# Fitting an antibody to an S4 domain-containing protein

This site asks a binder to satisfy charged groups, exposed backbone and nonpolar side chains within one small area. On the target, a bacterial RNA-binding S4 domain-containing protein, loops bearing arginine and lysine lie beside helices that mix hydrophobic and acidic residues. The binder is an antibody Fv. All structures and outcomes here are computed from modelled complexes rather than measured.

Target sequence: MSNVTAPGSVRVDSWIWAVRVLKTRSAATAASKAGHVRVNDERAKAAQPVRIGDEVRVRTGEGERILIVRRLIVKRVSAPVAAECFEDLTPPPPPREERVLTAVRDRGAGRPTKKDRRDIDRLLGEHPGP

Starting binder: VH: EVQLVQSGAEVKKPGSSVKVSCKASGGTFSKYFISWVRQAPGQGLEWMGVILGILGFINYAQKFQGRVTITADESTSTAYMELSSLRSEDTAVYYCARSPEGLGNPNPAYWGQGTLVTVSS VL: NFMLTQPHSVSESPGKTVTISCTRSSGSIDEEPVQWYQQRPGSAPTTVIYENNKRPSGVPDRFSGSIDSSSNSASLTISGLKTEDEADYYCQSLGSNGLYAVFGGGTKLTVL

Co-folded model of the target and the binder:
């Protein structure tokens, strides 16, 4: 592990990029400027500092992510390391059977909540482009 | 100085298994990603899988899922790759590679010398 | 899933400059840092560029890397070509979520 003193806060746009909520630094900055990022239930500017324990909400094309900051990092990390940097409070997507019954064509295939092993296996076995 | 030393070349029959070792020096082993990459004769580099010991994380390329097993022994700083149900197409040089300093960066940075595995009847 | 496409071979004379391209098929080249590896015949790959444009210690400054977002590509440029530069060169970046390495198909550099 690095001996560098960890920062007390990190820019929210940098943090959501570093933990892989958004794919590029510029996308993270743009999402913040567009009002898609909230910190502790308040709209956050791109440079808004976040600290351990803060709640970060990010609205994306796939829905809203809700994360509690556990670690402050400034470099983009792989998904398994990113998962150690937050507590994920994102609500589960609707069940697949319900989506079929409602005939809502734009519902995503959703990741089943509480599907620990299958979700991990899908994430680890999938190699799609970003 | 980082060094990765792999086990020696092997000749195997179709249907058997091979287990290649990769011993790392120069730092705490479990905090680095160890990747396995193979290269068939005259061909390019093909990623097989990766392990990160400190988190218990292992990931395999879909092509090898079910035939490859990657493990690590923290006490000896040695990673292992086992490929089962060998075919002639598995004839290749098998490399291990370690990630750079710092947790969370899985890119290959330091490569082992390679282990030739020849599968012939 | 994406591919990294490299020319199969390139050649150039000693003292000249060559550029090897690496084009990403889907998603943005800016999403993950690009590495470049040199592999001489019979040898393991070695890193010549990491994080798009950085050189490891011991790699001469005539090796440089760059990214072009408009063409969705990375490039390795080798100036002042020497016969010792004759090798295969591979680009590499990470796939989705940083879970696996994607390699380009490799480029054979011939120094005539």
């Amino acid at each position: 592990m690095s001996n560098v003193t960890a920062p007390g806060s990190v820019r929210v746009d940098s943090w959501i990029w570093a933990v892989r909520v958004l794919k590029t630094r510029s996308a993270a900055t743009a999402a913040s400027k567009a009002g898609h990022v909230r910190v502790n239930d308040e709209r956050a500017k791109a440079a808004q500092p976040v600290r351990i324990g803060d709640e970060v909400r990010v609205r994306t094309g796939e829905g809203e992510r809700i994360l509690i900051v556990r670690r402050l990092i400034v470099k983009r990390v792989s998904a398994p390391v990113a998962a150690e940097c937050f507590e994920d409070l994102t609500p589960p997507p609707p069940p697949r059977e319900e989506r079929v019954l409602t005939a809502v064509r734009d519902r995503g295939a959703g990741r089943p909540t509480k599907k620990d092993r299958r979700d991990i296996d899908r994430l680890l076995g999938e190699h799609p482009g970003p | 100085e980082v060094q990765l030393v792999q086990s020696g070349a092997e000749v195997k029959k179709p249907g058997s298994s091979v287990k290649v070792s990769c011993k790392a020096s120069g730092g705490t082993f479990s905090k680095y990603f160890i990747s396995w990459v193979r290269q068939a004769p005259g061909q390019g580099l093909e990623w097989m899988g990766v392990i990160l010991g400190i988190l218990g994380f292992i990931n395999y390329a879909q092509k090898f899922q079910g035939r490859v097993t990657i493990t690590a022994d923290e006490s000896t700083s040695t990673a292992y790759m086992e490929l089962s149900s060998l075919r002639s197409e598995d004839t290749a040089v098998y490399y291990c590679a370690r990630s750079p300093e710092g947790l969370g960066n899985p890119n290959p940075a330091y490569w082992g010398q390679g282990t030739l595995v020849t599968v012939s009847s | 899933n994406f591919m990294l496409t490299q020319p199969h071979s390139v050649s150039e004379s000693p003292g000249k400059t060559v550029t090897i391209s690496c084009t990403r098929s889907s998603g943005s080249i800016d999403e993950e840092p690009v590495q470049w590896y040199q592999q001489r015949p019979g040898s393991a790959p070695t890193t010549v560029i990491y994080e798009n444009n950085k050189r490891p210690s011991g790699v001469p400054d005539r090796f440089s890397g760059s990214i072009d977002s408009s063409s969705n590509s990375a490039s390795l440029t080798i100036s002042g070509l020497k016969t010792e530069d004759e090798a295969d060169y591979y680009c590499q970046s990470l796939g989705s979520n940083g879970l696996y390495a994607v390699f380009g198909g490799g480029t054979k550099l011939t120094v005539l």

Numbering runs sequentially along each chain, without an antibody scheme. Binder residues are marked VH or VL, and unmarked residues belong to the target.

At the start, VL Glu32 forms salt bridges with Arg20 and Arg76. VH Gly104 and VL Asn97 hydrogen-bond, backbone to backbone, with Ser78 and Ala79 respectively, while hydrophobic side chains gather around Pro80 and Val81. Each step is compared with the baseline, the best design so far.

## The Ser78 to Val81 stretch and its surroundings

Problem 1. How do serine in place of VH Phe33 and lysine in place of VH Leu52 alter the interaction?

Solution. The predicted interaction is greatly diminished, so the baseline stays. Both original residues graze Val81, and the phenylalanine also brushes Ser78. The variant cannot be placed reliably. Polar groups may suit this nonpolar spot poorly, but neither edit can be singled out.

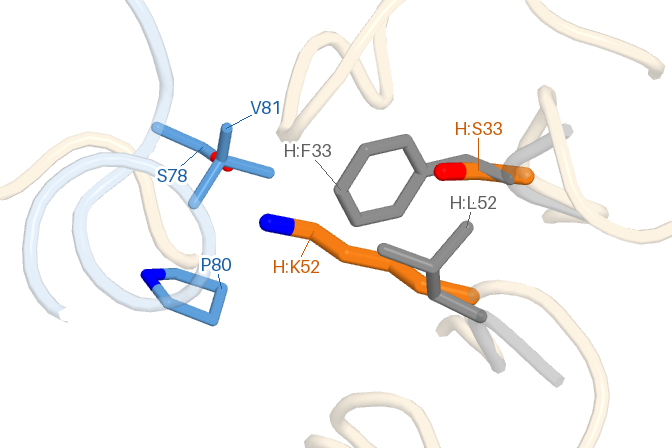
VH Ser33 and VH Lys52 are overlaid near Ser78, Pro80 and Val81, with old side chains gray, new ones orange and target residues blue. These views use one predicted model apiece and draw its polar contacts as dashes; some don't hold up in repeat predictions, and the text doesn't count them.

Problem 2. Is leucine in place of VH Lys31, with threonine in place of VL Leu99, worthwhile?

Solution. Probably, yes: a gain in binding is predicted, and both edits carry forward. VH Lys31 has no lasting contact, whereas leucine rests against Asp119 and Arg122. VL Thr99 keeps its predecessor's contact with Pro80. The binder also shifts, bringing VL Lys54 near the similarly charged Lys75, so the source of the gain is uncertain.

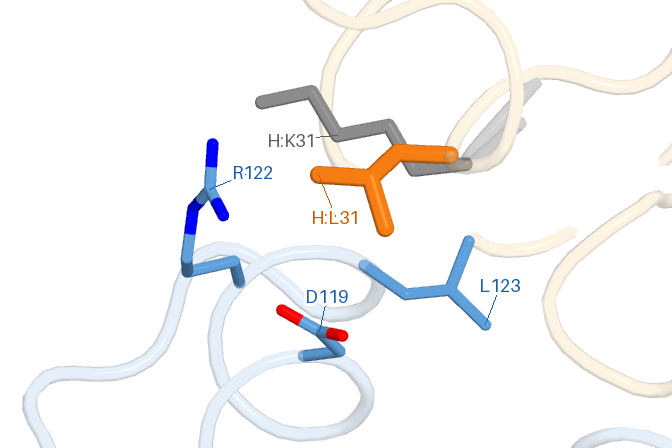
Leucine in place of VH Lys31 appears beside Asp119, Arg122 and Leu123.

Problem 3. Is binding weaker or stronger with leucine in place of VL Tyr50 and glutamine in place of VL Gly98?

Solution. It is predicted to be much weaker, and both edits are dropped. The framework tyrosine lies against Met1, and the glycine skims Arg20 and Ser78. With no dependable model of the variant, lost aromatic packing and crowding by glutamine remain only possibilities.

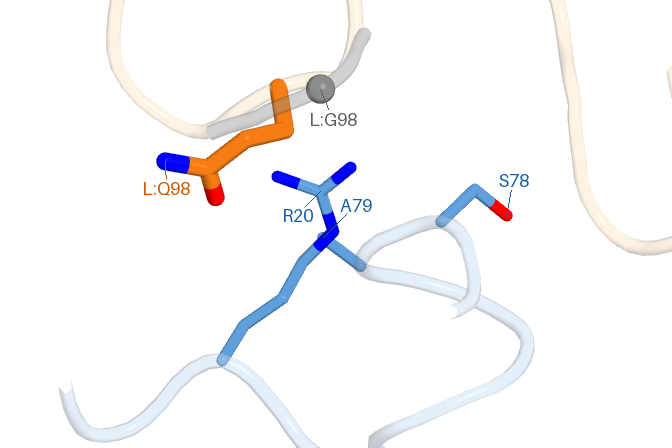
Glutamine in place of VL Gly98 is shown with Arg20, Ser78 and Ala79.

Problem 4. How does the binder fare with alanine in place of VH Gly104 and tyrosine in place of VL Gly98?

Solution. It fares far worse in prediction, and the baseline holds. VH Gly104 hydrogen-bonds to Ser78 through its backbone, and VL Gly98 sits close by. Glycine allows a close approach that side chains may obstruct, though the variant's placement is too uncertain to show this.

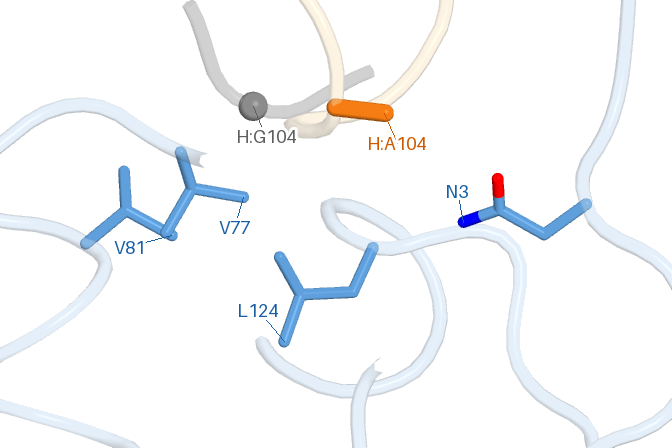
Alanine in place of VH Gly104 is overlaid near Val77, Val81 and Leu124.

Problem 5. Do leucine in place of VH Phe33 and glycine in place of VH Glu101 compromise binding?

Solution. Yes, predicted binding suffers badly, and neither edit is kept. The phenylalanine rests on Val81, while the glutamate has no regular partner. No trustworthy complex emerges. Both variants lacking this ring do poorly, which suggests that it matters, but each carries a second edit.

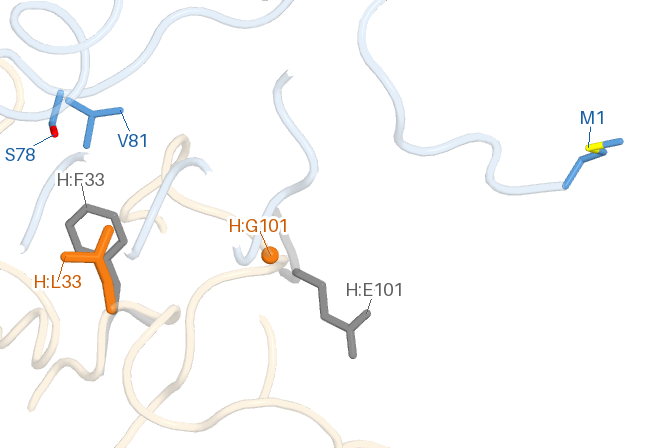
The edits to VH Leu33 and VH Gly101 appear with Met1, Ser78 and Val81.

Problem 6. With tyrosine in place of VH Leu103 and leucine in place of VL Glu32, how does the binder compare with the baseline?

Solution. It is expected to bind far worse and is set aside. In the baseline, VH Leu103 meets Lys75, and VL Glu32 pairs with Arg20 and Arg76. Leucine cannot form those salt bridges, a plausible cost, but the variant has no reliable pose and the bulkier tyrosine may contribute.

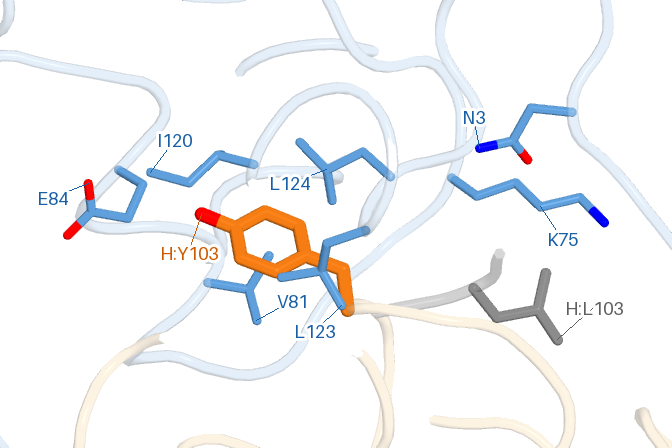
Tyrosine in place of VH Leu103 is overlaid among Lys75, Val81, Ile120, Leu123 and Leu124.

## The helical face around Ile120

Problem 7. How do lysine in place of VH Leu31 and glutamate in place of VL Ser96 alter the interaction?

Solution. The predicted interaction is greatly enhanced, and both edits join the baseline. The restored lysine lies against Leu123 instead of the leucine's partners, Asp119 and Arg122. Neither residue at VL position 96 makes a steady contact.

The binder shifts, so that VH Ile54 reaches Asp116 and Ile120, and VH Ile58 reaches Asp106. VH Leu103 leaves Lys75, and the close approach of VL Lys54 to Lys75 disappears. Added packing and reduced repulsion may explain the gain, which cannot be assigned to either edit alone.

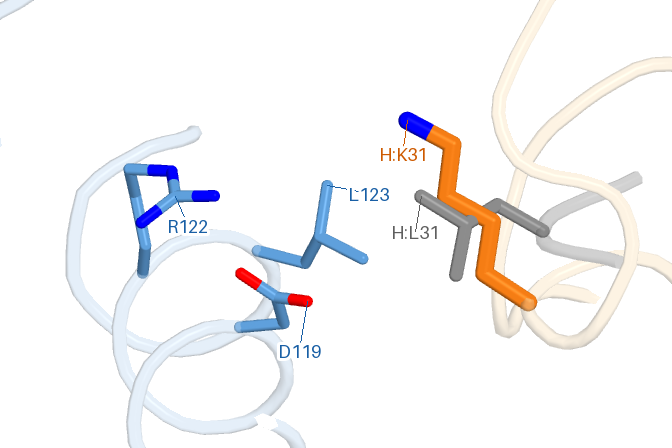
Lysine in place of VH Leu31 is drawn with Asp119, Arg122 and Leu123.

Problem 8. Is isoleucine in place of VH Leu55 worth having?

Solution. Probably not: binding is predicted to fall, so leucine stays. Leucine spans Val81, Glu84 and Ile120, whereas isoleucine meets Pro80 and Ile120. VH Ile54 also loses Asp116, and VH Ile58 loses Asp106. Since the two side chains are isomers, shape is the likely cause, with isoleucine branching nearer the backbone.

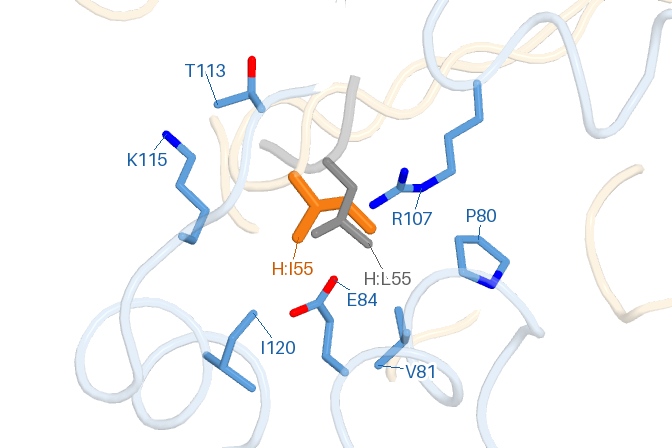
Isoleucine in place of VH Leu55 appears among Pro80, Val81, Glu84 and Ile120.

Problem 9. Is binding weaker or stronger with proline in place of VH Gly102?

Solution. It is predicted to be stronger, and proline carries forward. Glycine has no persistent contact, but the proline ring settles against Leu123. VH Lys31 now meets Asp119, although it also nears the positive Arg122. Proline probably helps by covering nonpolar surface, and it may also stiffen CDR-H3.

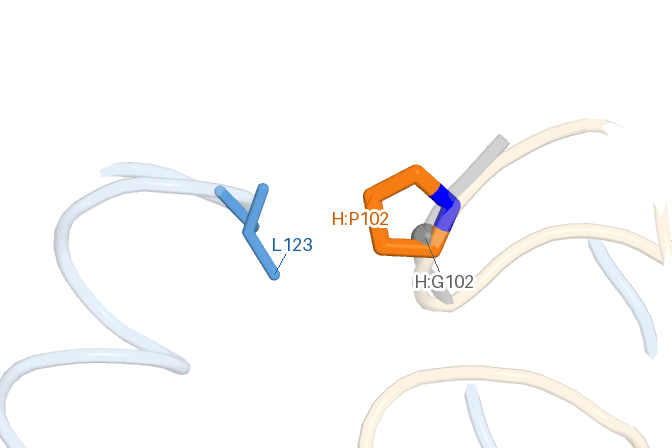
Proline in place of VH Gly102 is shown beside Leu123.

## Where the loop meets the helices

Problem 10. How does the binder fare with isoleucine in place of VH Phe57 and glutamate in place of VH Asn105?

Solution. It is computed to fare far worse, leaving the baseline unchanged. Isoleucine retains the contact with Pro80. Asparagine hydrogen-bonds to Arg20 and to the backbone of Arg76 and Ser78. Glutamate makes a salt bridge with Arg20 but loses those backbone bonds, and VH Leu103 parts from Val81. A charge pair seems a poor trade for an amide that both donates and accepts hydrogen bonds, though the edits are not separated.

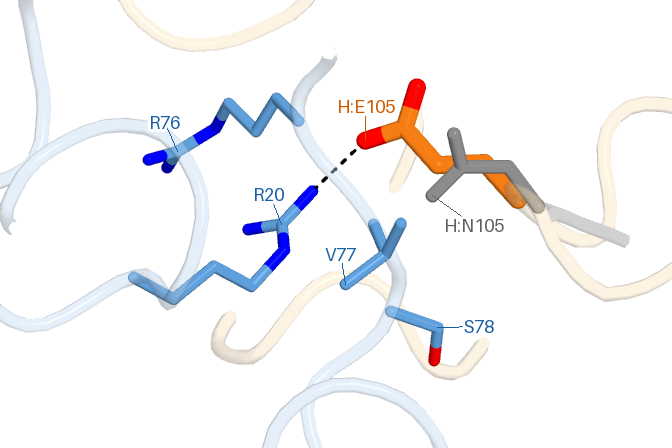
Glutamate in place of VH Asn105 appears with Arg20, Arg76, Val77 and Ser78.

Problem 11. Do glycine in place of VH Leu103 and isoleucine in place of VH Pro106 compromise binding?

Solution. Yes, modelled binding drops sharply, and both edits are discarded. The leucine nestles among Val81, Ile120, Leu123 and Leu124, while glycine only grazes Val77, Val81 and Leu123. Either residue at VH position 106 merely brushes Ser78. The binder shifts and loses contacts with Asp116 and Asp119. Emptying the hydrophobic cluster is a likely cost, and removing proline may add to it.

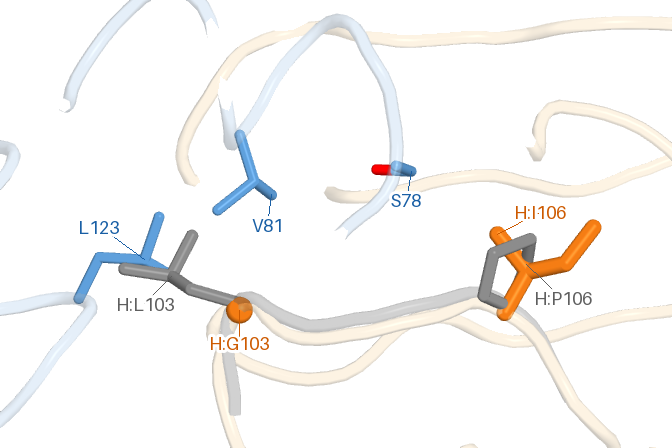
The edits to VH Gly103 and VH Ile106 are shown with Ser78, Val81 and Leu123.

## The rim and the Ser78 loop

Problem 12. With valine in place of VH Ile54, how does the binder compare with the baseline?

Solution. It is expected to bind comparably, and isoleucine stays. The shorter valine gives up steady contact with Asp116 and Ile120, which suggests that this packing contributes little here.

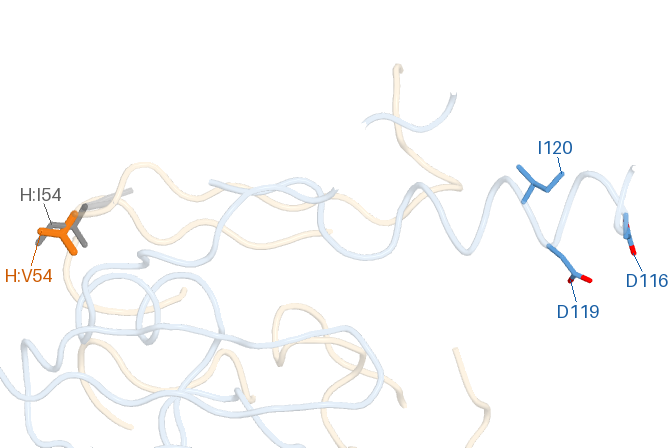
Valine in place of VH Ile54 is drawn with Asp116, Asp119 and Ile120.

Problem 13. How do phenylalanine in place of VH Lys31 and arginine in place of VH Asn59 alter the interaction?

Solution. The predicted interaction is diminished, so neither edit is adopted. Phenylalanine keeps the contact with Asp119, adds Leu123 and removes the like charge near Arg122. Arginine loses only asparagine's faint contact with Ala103. These contacts do not explain the decline.

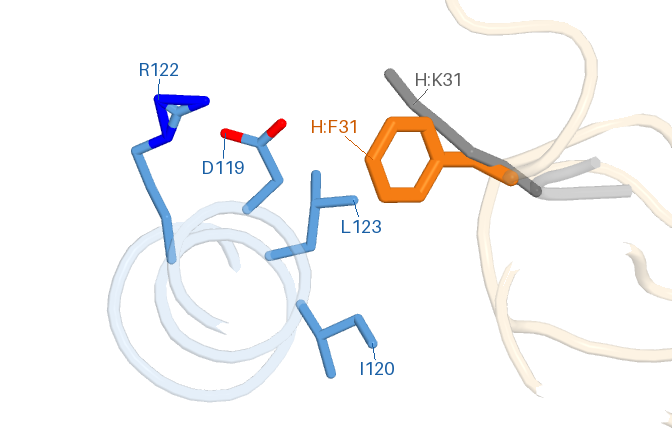
Phenylalanine in place of VH Lys31 appears with Asp119, Ile120, Arg122 and Leu123.

Problem 14. Is aspartate in place of VH Gly56, with tyrosine in place of VH Pro106, worthwhile?

Solution. Probably not: binding is predicted to fall steeply, and the baseline stands. Aspartate meets Gly110 where glycine has no regular partner, and tyrosine lies more fully against Ser78 than proline does. The added contacts leave the loss unexplained, though replacing glycine and proline could disturb the loops' shapes.

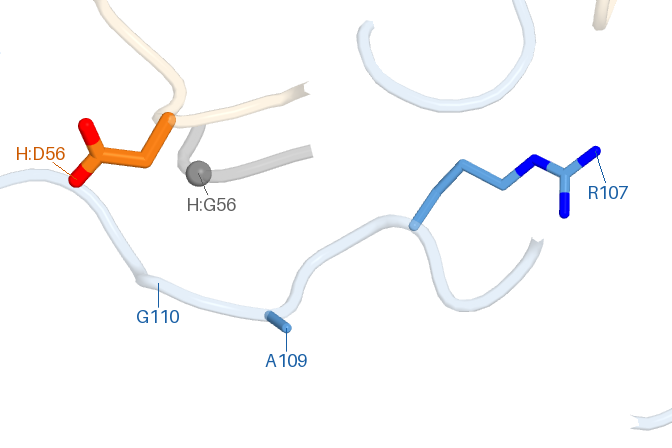
Aspartate in place of VH Gly56 is shown with Arg107, Ala109 and Gly110.

Problem 15. Is binding weaker or stronger with leucine in place of VL Gly98?

Solution. It is predicted to be much weaker, so glycine remains. Leucine presses against Arg20 and Ser78, but glycine's backbone hydrogen bond to Ser78 disappears. VH Asn105 also loses its bond to Arg20, and VH Phe33 leaves Val81. This lone edit suggests there is little room for a large side chain, consistent with the glutamine and tyrosine variants.

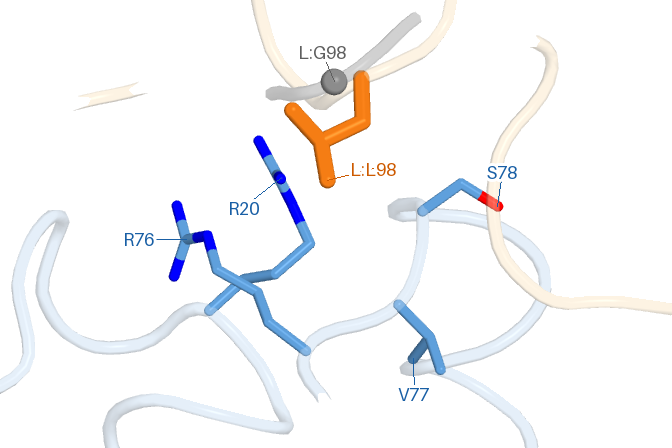
Leucine in place of VL Gly98 appears with Arg20, Arg76, Val77 and Ser78.

## The whole interface

The best design is the baseline from step 9, predicted to bind far better than the start and modelled with a confident interface. It carries proline in place of VH Gly102, glutamate in place of VL Ser96 and threonine in place of VL Leu99.

Final binder: VH: EVQLVQSGAEVKKPGSSVKVSCKASGGTFSKYFISWVRQAPGQGLEWMGVILGILGFINYAQKFQGRVTITADESTSTAYMELSSLRSEDTAVYYCARSPEPLGNPNPAYWGQGTLVTVSS VL: NFMLTQPHSVSESPGKTVTISCTRSSGSIDEEPVQWYQQRPGSAPTTVIYENNKRPSGVPDRFSGSIDSSSNSASLTISGLKTEDEADYYCQSLGENGTYAVFGGGTKLTVL

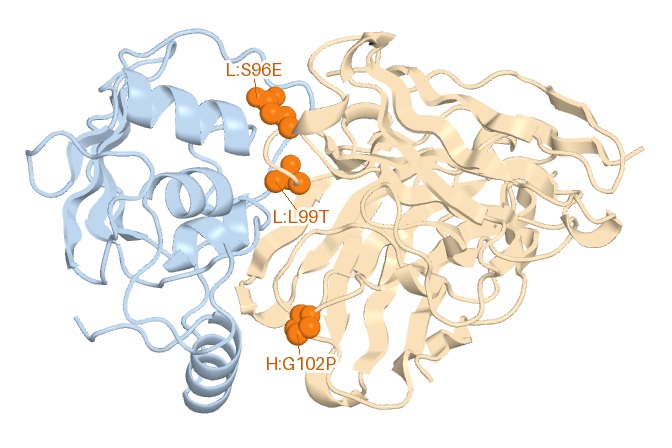
The final complex has the target in pale blue, the binder in pale orange and the side chains that differ from the start as orange spheres.

Against the helices, the predictions favor well-shaped hydrophobic side chains: VH Leu103 and VH Leu55 spanning Val81 and Ile120, VH Phe33 on Val81, VH Phe57 on Pro80, and VH Pro102 on Leu123. VH position 54 accepts isoleucine or valine.

Along the loops, they favor an acid at VL position 32 for Arg20 and Arg76, and an amide at VH position 105 for Arg20 and the nearby backbone. VH Gly104 and VL Gly98 bring their backbones to Ser78, as VL Asn97 does to Ala79.

Single edits argue for proline at VH position 102, and against bulk at VL position 98 or isoleucine at VH position 55. Paired edits argue, less directly, against emptying the hydrophobic cluster, removing the acid that pairs with the arginines, or trading backbone hydrogen bonds for charge. Extra contact alone does not guarantee better predicted binding.